# A nanobody against the strands and loops of ApaG

A phenylalanine sits on one strand of ApaG, a protein from Pseudomonadota, with hydrophobic neighbors close by and charged residues farther out. Our nanobody starts out gathered around that ring.

The target sequence: MSAGVRVEVHVKPEYAEVHSDPGNRRYLFIYHVSIYNAGTVSVQLLSRYWQISDADGRVEEVQGDGVVGQQPVIAAGQAFYYHSFCVLETPVGCMQGSYRMSRPDDGEVFDVPIAAFTLAVPGSLN

The starting nanobody: QVQLVESGGGLVQAGGSLRLSCAASGSISSIFRMGWYRQAPGKQRELVAAIFLTDDIEYADSVKGRFTLSRDNAKNTVYLQMNSLKPEDTAVYYCNVERGQDYWGQGTQVTVSS

Co-folded model of the target and the binder:
């Protein structure tokens, strides 16, 4: 853990019914991400890792530089917001992951976990 | 899996216009985001304009009202019409496609002289 670093990640998923096609096993979710720097130093997002699982036990991994094509520097007390998409073949699934980040001041690299969250078509968890 | 072909960069006088083109081919049926990013020397790469699967278009504040992103779905091509160009628009412009992973073009230089 890097000194002066505290990063809080909040993710809010939503089902995009208009862009989904359940008859062809296509369930599209939009996920809205807030990355808040609650620390005392700037941090820079370098890369993302996602593990995506569905109700049939399929797992997909995504690894890539940045988020939405950017590697934002997030100052202390500031947040970066973005959204992206996930397509499942089942009406329920799960995402979790991490961001690889750095302290721009000294280049120290560290990981920020993204706690698992459920993707679900409304009413499908019951 | 995704191939990107960029064109349209070059040298232009301030106040002039350029049109960038990026054609995507390969496995392109589920593109979540497609658009343009730019990077000037010594700066971070920044969003210029992108269109999302939902058909929402996002522009950087610095180009809003001057640049227009459009898409030809039949050709899987996006165009960036850049009007009223300023020297601060000078950068390498990269086409980007995201479909789970990101794919990037090789970049095309845009230079705006004063």
């Amino acid at each position: 853990m890097s000194a002066g670093v505290r990063v809080e990640v909040h993710v809010k998923p939503e089902y995009a019914e208009v862009h989904s096609d359940p008859g062809n096993r296509r369930y599209l979710f939009i996920y809205h991400v807030s990355i808040y720097n609650a620390g005392t130093v700037s941090v820079q997002l370098l890369s993302r890792y996602w593990q995506i699982s569905d109700a049939d036990g399929r797992v997909e991994e995504v690894q890539g530089d940045g988020v939405v094509g950017q590697q934002p520097v997030i100052a202390a007390g500031q947040a970066f917001y973005y959204h992206s998409f996930c397509v499942l073949e089942t009406p329920v699934g799960c995402m979790q992951g991490s961001y690889r980040m750095s302290r721009p001041d000294d280049g120290e690299v560290f990981d920020v976990p993204i706690a698992a969250f459920t993707l679900a078509v409304p009413g499908s968890l019951n | 899996q995704v191939q990107l072909v960029e064109s349209g960069g070059g040298l232009v006088q301030a106040g002039g216009s350029l049109r960038l083109s990026c054609a995507a081919s390969g496995s392109i049926s589920s593109i979540f985001r497609m658009g343009w990013y730019r990077q000037a020397p010594g700066k971070q790469r920044e969003l210029v304009a992108a269109i999302f699967l939902t058909d929402d278009i996002e522009y950087a504040d610095s180009v809003k009202g001057r640049f227009t992103l459009s898409r030809d779905n039949a050709k899987n091509t996006v165009y960036l019409q850049m009007n009223s160009l300023k020297p601060e628009d000078t950068a390498v412009y990269y086409c980007n496609v995201e479909r789970g992973q990101d794919y990037w073009g090789q970049g095309t230089q845009v230079t705006v002289s004063s």

Structures and binding effects here are all computed, with a model scoring each interface, and nothing is measured. Numbering runs sequentially along each chain.

The ring is target F85, contacted by binder F32 in CDR1 and F52, L53 and T54 in CDR2. CDR3 reaches target R48, while the framework rests against the target's V68–G69 loop. Each round makes mutations in the nanobody and is compared with the baseline, the best design so far.

## CDR3 and the rim of the site

Round 1 makes E98A and G100K. E98 only grazes target R48 and S84, and the G100 backbone hydrogen-bonds to R48. Predicted binding is far weaker. In a different pose, K100 forms a salt bridge with target E60 and A98 has no steady partner. A new charge pair evidently cannot guarantee a better interface.

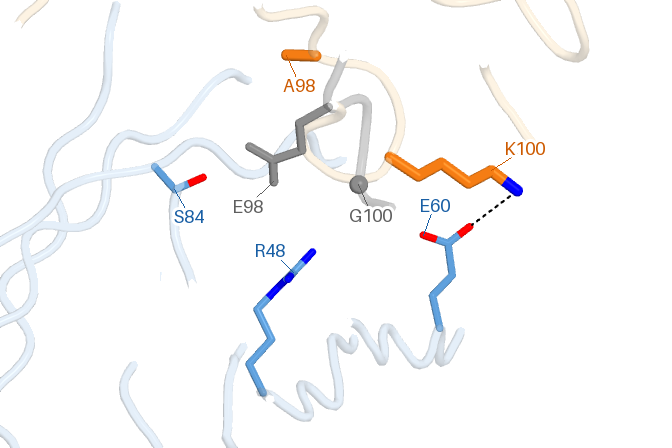
G100K and E98A near target R48, E60 and S84, with old side chains gray, new ones orange and target residues blue. Dashes in these pictures mark polar contacts in a single prediction; the text goes by what most predictions agree on, which may be fewer bonds.

Round 2 combines L53S, E98W and D102W. L53 lies against target L28 and F85, E98 is peripheral, and D102 forms a salt bridge with target R48. Predicted affinity decreases. The nanobody repositions, bringing both tryptophans onto F85, while S53 loses steady contact. The added rings may not repay the lost leucine packing and charge pair.

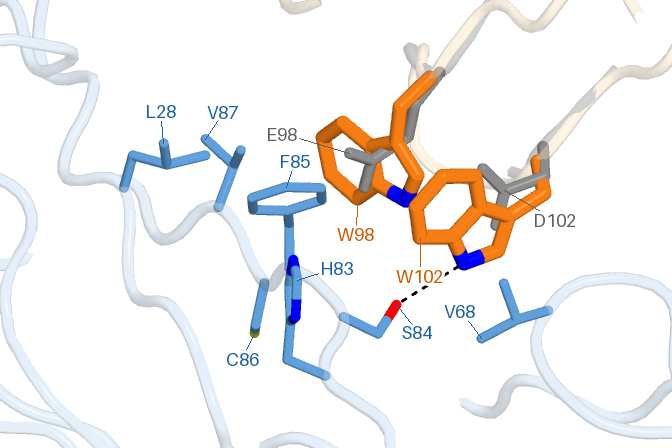
D102W and E98W near target S84, F85 and V87, with the old binder overlaid on the new pose.

Round 3 tries F32L, T54Y and D102W. F32 covers target F85 and V87, T54 touches F85, and D102 pairs with R48. The result is a large predicted loss. No reliable pose emerges, so we cannot assign the blame.

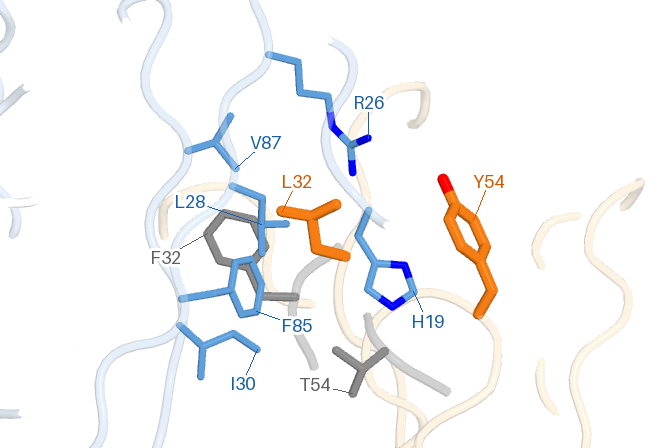
F32L and T54Y near target L28, F85 and V87.

In round 4, E98F and D102Y replace the lightly engaged glutamate and the aspartate paired with target R48. Predicted binding is essentially unchanged. In a new pose, both rings meet target F85, and Y102 also reaches V68 and S84. Aromatic packing may offset the missing salt bridge. We keep the starting baseline.

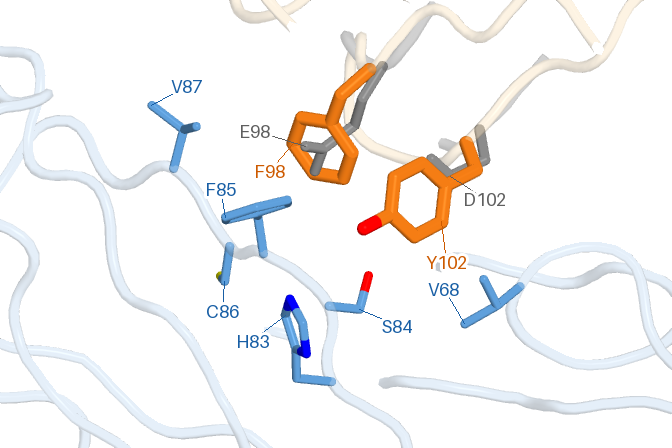
D102Y and E98F near target V68, S84 and F85, with the old binder overlaid on the new pose.

## CDR1, CDR2 and the phenylalanine patch

Round 5 brings S30W, R33V and L53M. S30 brushes target R26, R33 rests on V68, and L53 contacts L28 and F85. The combination is far inferior by the score. The model cannot place this variant with confidence, leaving the cause open.

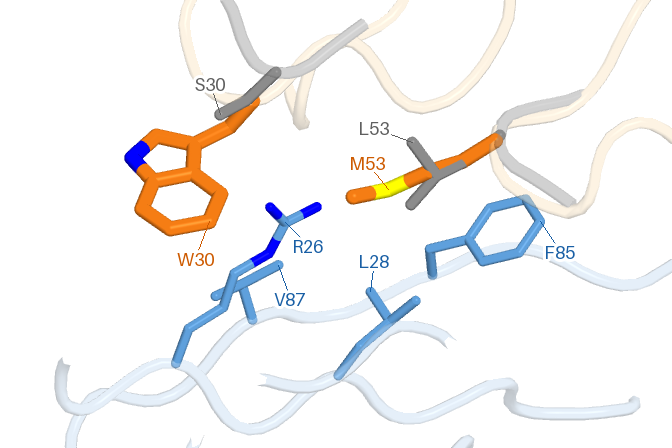
L53M and S30W near target R26, L28 and F85.

Round 6 makes F52M and L53D, where F52 meets target H83 and F85 and L53 meets L28 and F85. These mutations are predicted to impair binding severely. There is no dependable pose, but removing a ring and putting a charge against hydrophobic side chains is plausibly costly.

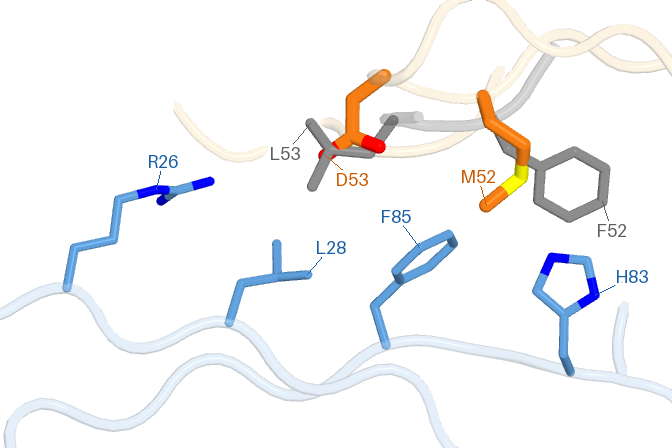
L53D and F52M near target L28, H83 and F85, with the variant overlaid on the earlier pose.

Round 7 tests S30D, F52Y and G100R. The old residues skim target R26, contact H83 and F85, and hydrogen-bond to R48, respectively. Predicted affinity stays about level, and the baseline stands. D30 forms a salt bridge with target R26 and R100 with E60, while Y52 keeps only H83. Gains and sacrifices may cancel.

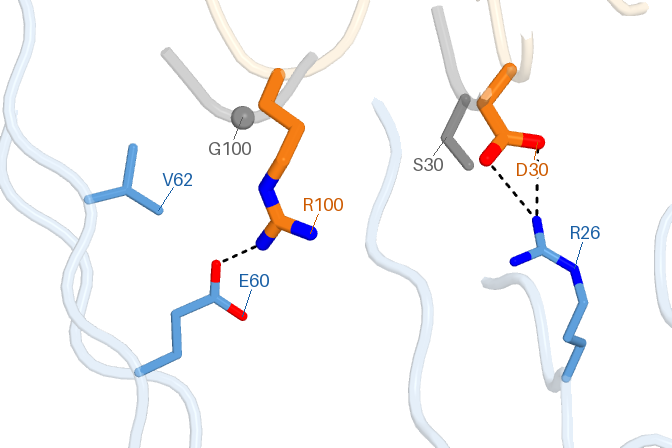
G100R and S30D near target R26, E60 and V62.

Round 8 repeats S30D and F52Y, at the positions facing target R26 and H83/F85, now with R99A, whose arginine has no steady contact. Predicted binding is stronger, and all three mutations enter the baseline. D30 pairs with R26 and touches F85, and Y52 rests on H83. Binder F32 trades target V87 for I30, H83 and S84, while binder L53 and T54 leave F85. A99 has no steady contact either, so any contribution is probably indirect.

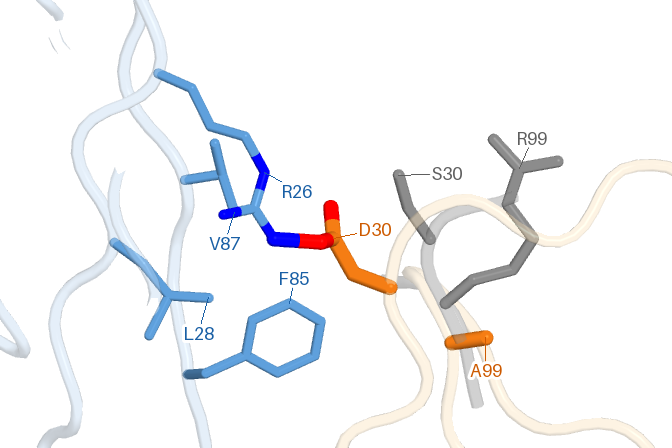
S30D and R99A, with target R26, L28, F85 and V87.

Round 9 introduces R33L, Y52M and A99P. R33 touches target V68, Y52 touches H83, and A99 has no partner. Predicted affinity falls sharply. No trustworthy pose appears. Proline might distort CDR3, but the other mutations are suspects too.

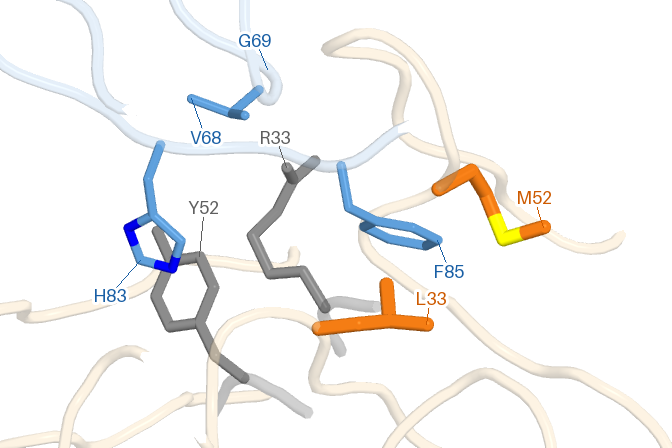
R33L and Y52M near target V68, H83 and F85.

Round 10 makes F32L and Y52S. F32 spans target I30, H83, S84 and F85, and Y52 lies on H83. We see a predicted loss. The pose shifts, and both replacements touch only F85, suggesting that these smaller side chains cover the patch less well.

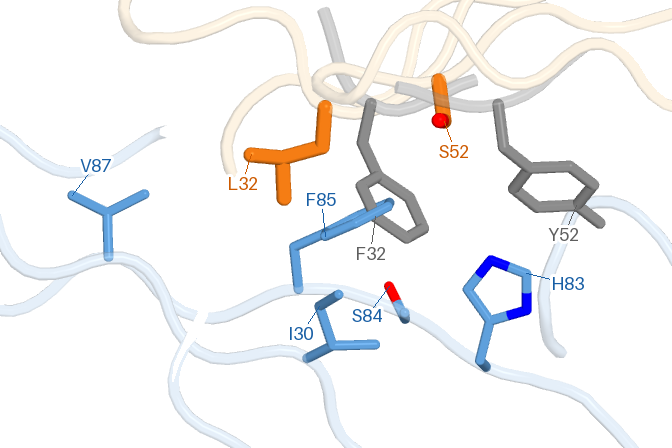
F32L and Y52S near target I30, H83 and F85.

## The charged edges and the center

Round 11 pairs I28T with G100R. Binder I28 has no steady contact, and G100 now just skims target F85. The pair is predicted to improve binding, and this becomes the baseline. R100 forms a salt bridge with target E60, while T28 stays unengaged. Binder F32 returns to V87, giving up target I30 and H83; binder Y52 and L53 regain F85 as D30 leaves it. The bridge is a plausible contributor, though round 7 had it without a net benefit.

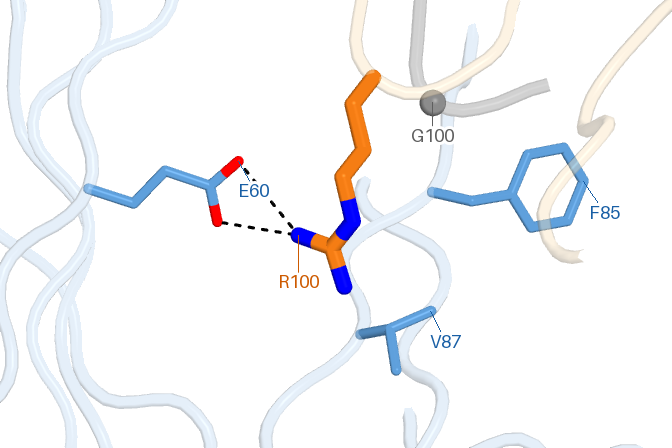
G100R, with target E60, F85 and V87.

Round 12 makes Y52F, L53I and D102E. Y52 contacts target H83 and F85, L53 contacts H19, L28 and F85, and D102 pairs with R48. Conservative as they look, they bring a large predicted loss. F52 keeps the same partners, but I53 misses H19, and E102 swaps the salt bridge for a hydrogen bond to the target G69 backbone. Branching and reach may matter here.

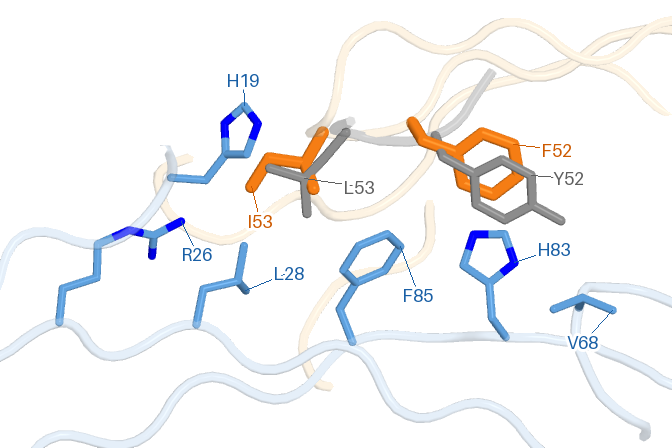
L53I and Y52F near target H19, L28, H83 and F85.

Round 13 tries F32Y, L53Y and D102E, changing the two hydrophobic residues that flank target F85 and the partner of R48. Predicted binding is much weaker. Without a credible pose, crowding around F85 is only a guess.

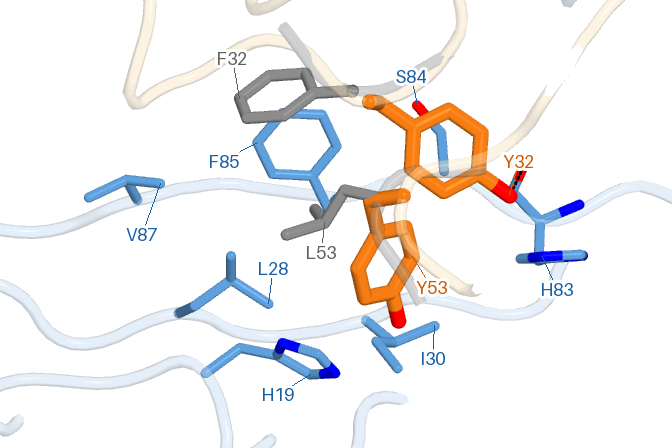
L53Y and F32Y near target L28, F85 and V87.

Round 14 uses D30N and Y52V. D30 pairs with target R26, and Y52 covers H83 and F85. By the score, this variant is far inferior. N30 hydrogen-bonds to R26 and touches V87, but lacks the charge, and V52 misses H83. Binder R33 and T54 also lose their hold on target V68 and F85, suggesting a wider loosening.

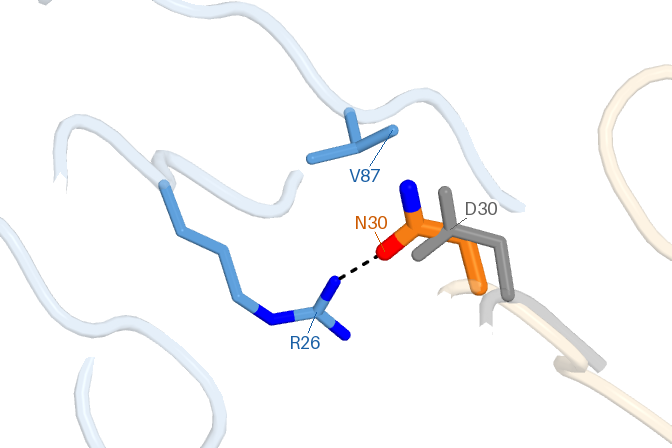
D30N beside target R26 and V87.

Round 15 makes T54H and D102E, replacing a threonine on target F85 and the aspartate facing R48. Predicted affinity drops steeply. The pose changes, with H54 hydrogen-bonding to target D21 and E102 still bridging to R48. These reasonable-looking contacts do not explain the result.

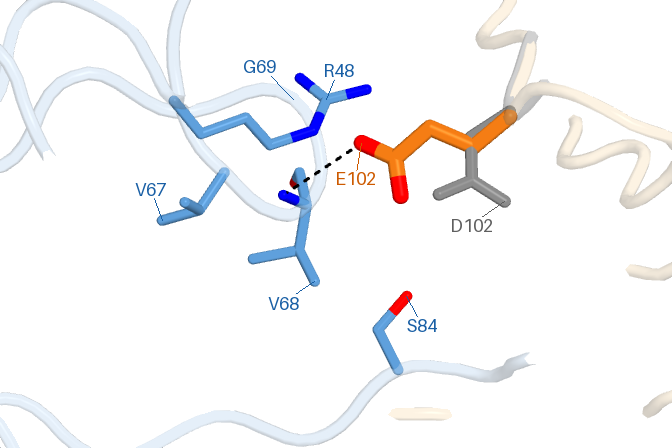
D102E near target R48, V68 and G69, with the old binder overlaid on the new pose.

Round 16 combines D30Y and F32L. D30 pairs with target R26, and F32 covers F85 and V87. The pair is predicted to impair binding greatly. Y30 finds no steady partner, L32 keeps only F85, and binder L53 slips off that ring. A new salt bridge between binder E98 and target R48 apparently cannot compensate.

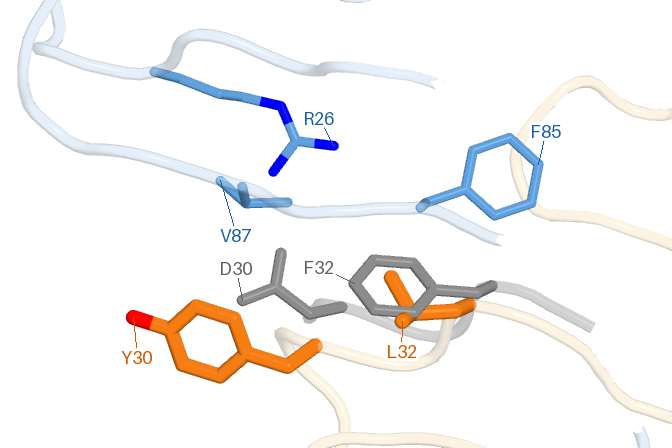
F32L and D30Y near target R26, F85 and V87.

Round 17 makes R33L and E98S. R33 lies on target V68, and E98 now hydrogen-bonds to S84. Predicted binding is far weaker. The pose shifts: L33 moves onto target F85, binder L53 leaves it, and S98 loses contact. The longer original side chains may help position the nanobody.

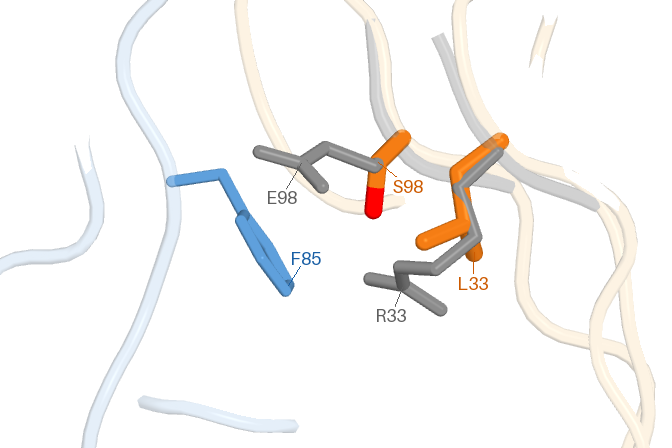
R33L and E98S near target F85, with the old binder overlaid on the new pose.

## The whole interface

The best design comes from round 11 and carries I28T, S30D, F52Y, R99A and G100R. Its modelled interface is confident, and its predicted binding is far stronger than at the start.

The final nanobody: QVQLVESGGGLVQAGGSLRLSCAASGSTSDIFRMGWYRQAPGKQRELVAAIYLTDDIEYADSVKGRFTLSRDNAKNTVYLQMNSLKPEDTAVYYCNVEARQDYWGQGTQVTVSS

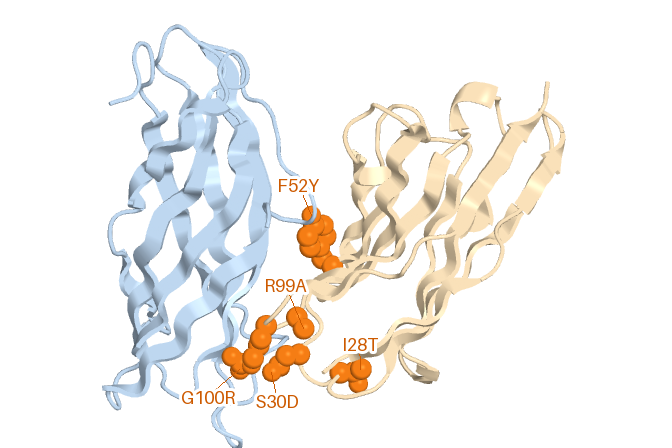
The final complex, with the target pale blue, the binder pale orange and side chains that differ from the start as orange spheres.

So what does this target want? No mutation is tested alone, so the lessons rest on combinations. The predictions favor surrounding target F85 with binder phenylalanine at 32, an aromatic ring at 52, leucine at 53 and threonine at 54, which between them also reach target H19, L28, H83 and V87.

Around that center, they favor complementary charges: binder D30 for target R26, R100 for E60 and D102 for R48. Binder E98 hydrogen-bonds to target S84, and binder R33, Y37 and W104 hold the V68–G69 loop.

The predictions argue against dropping the rings at binder 32 and 52, replacing L53 or R33, enlarging T54, removing the charge at 30, or lengthening D102 to glutamate. Extra aromatics in CDR3 at best break even.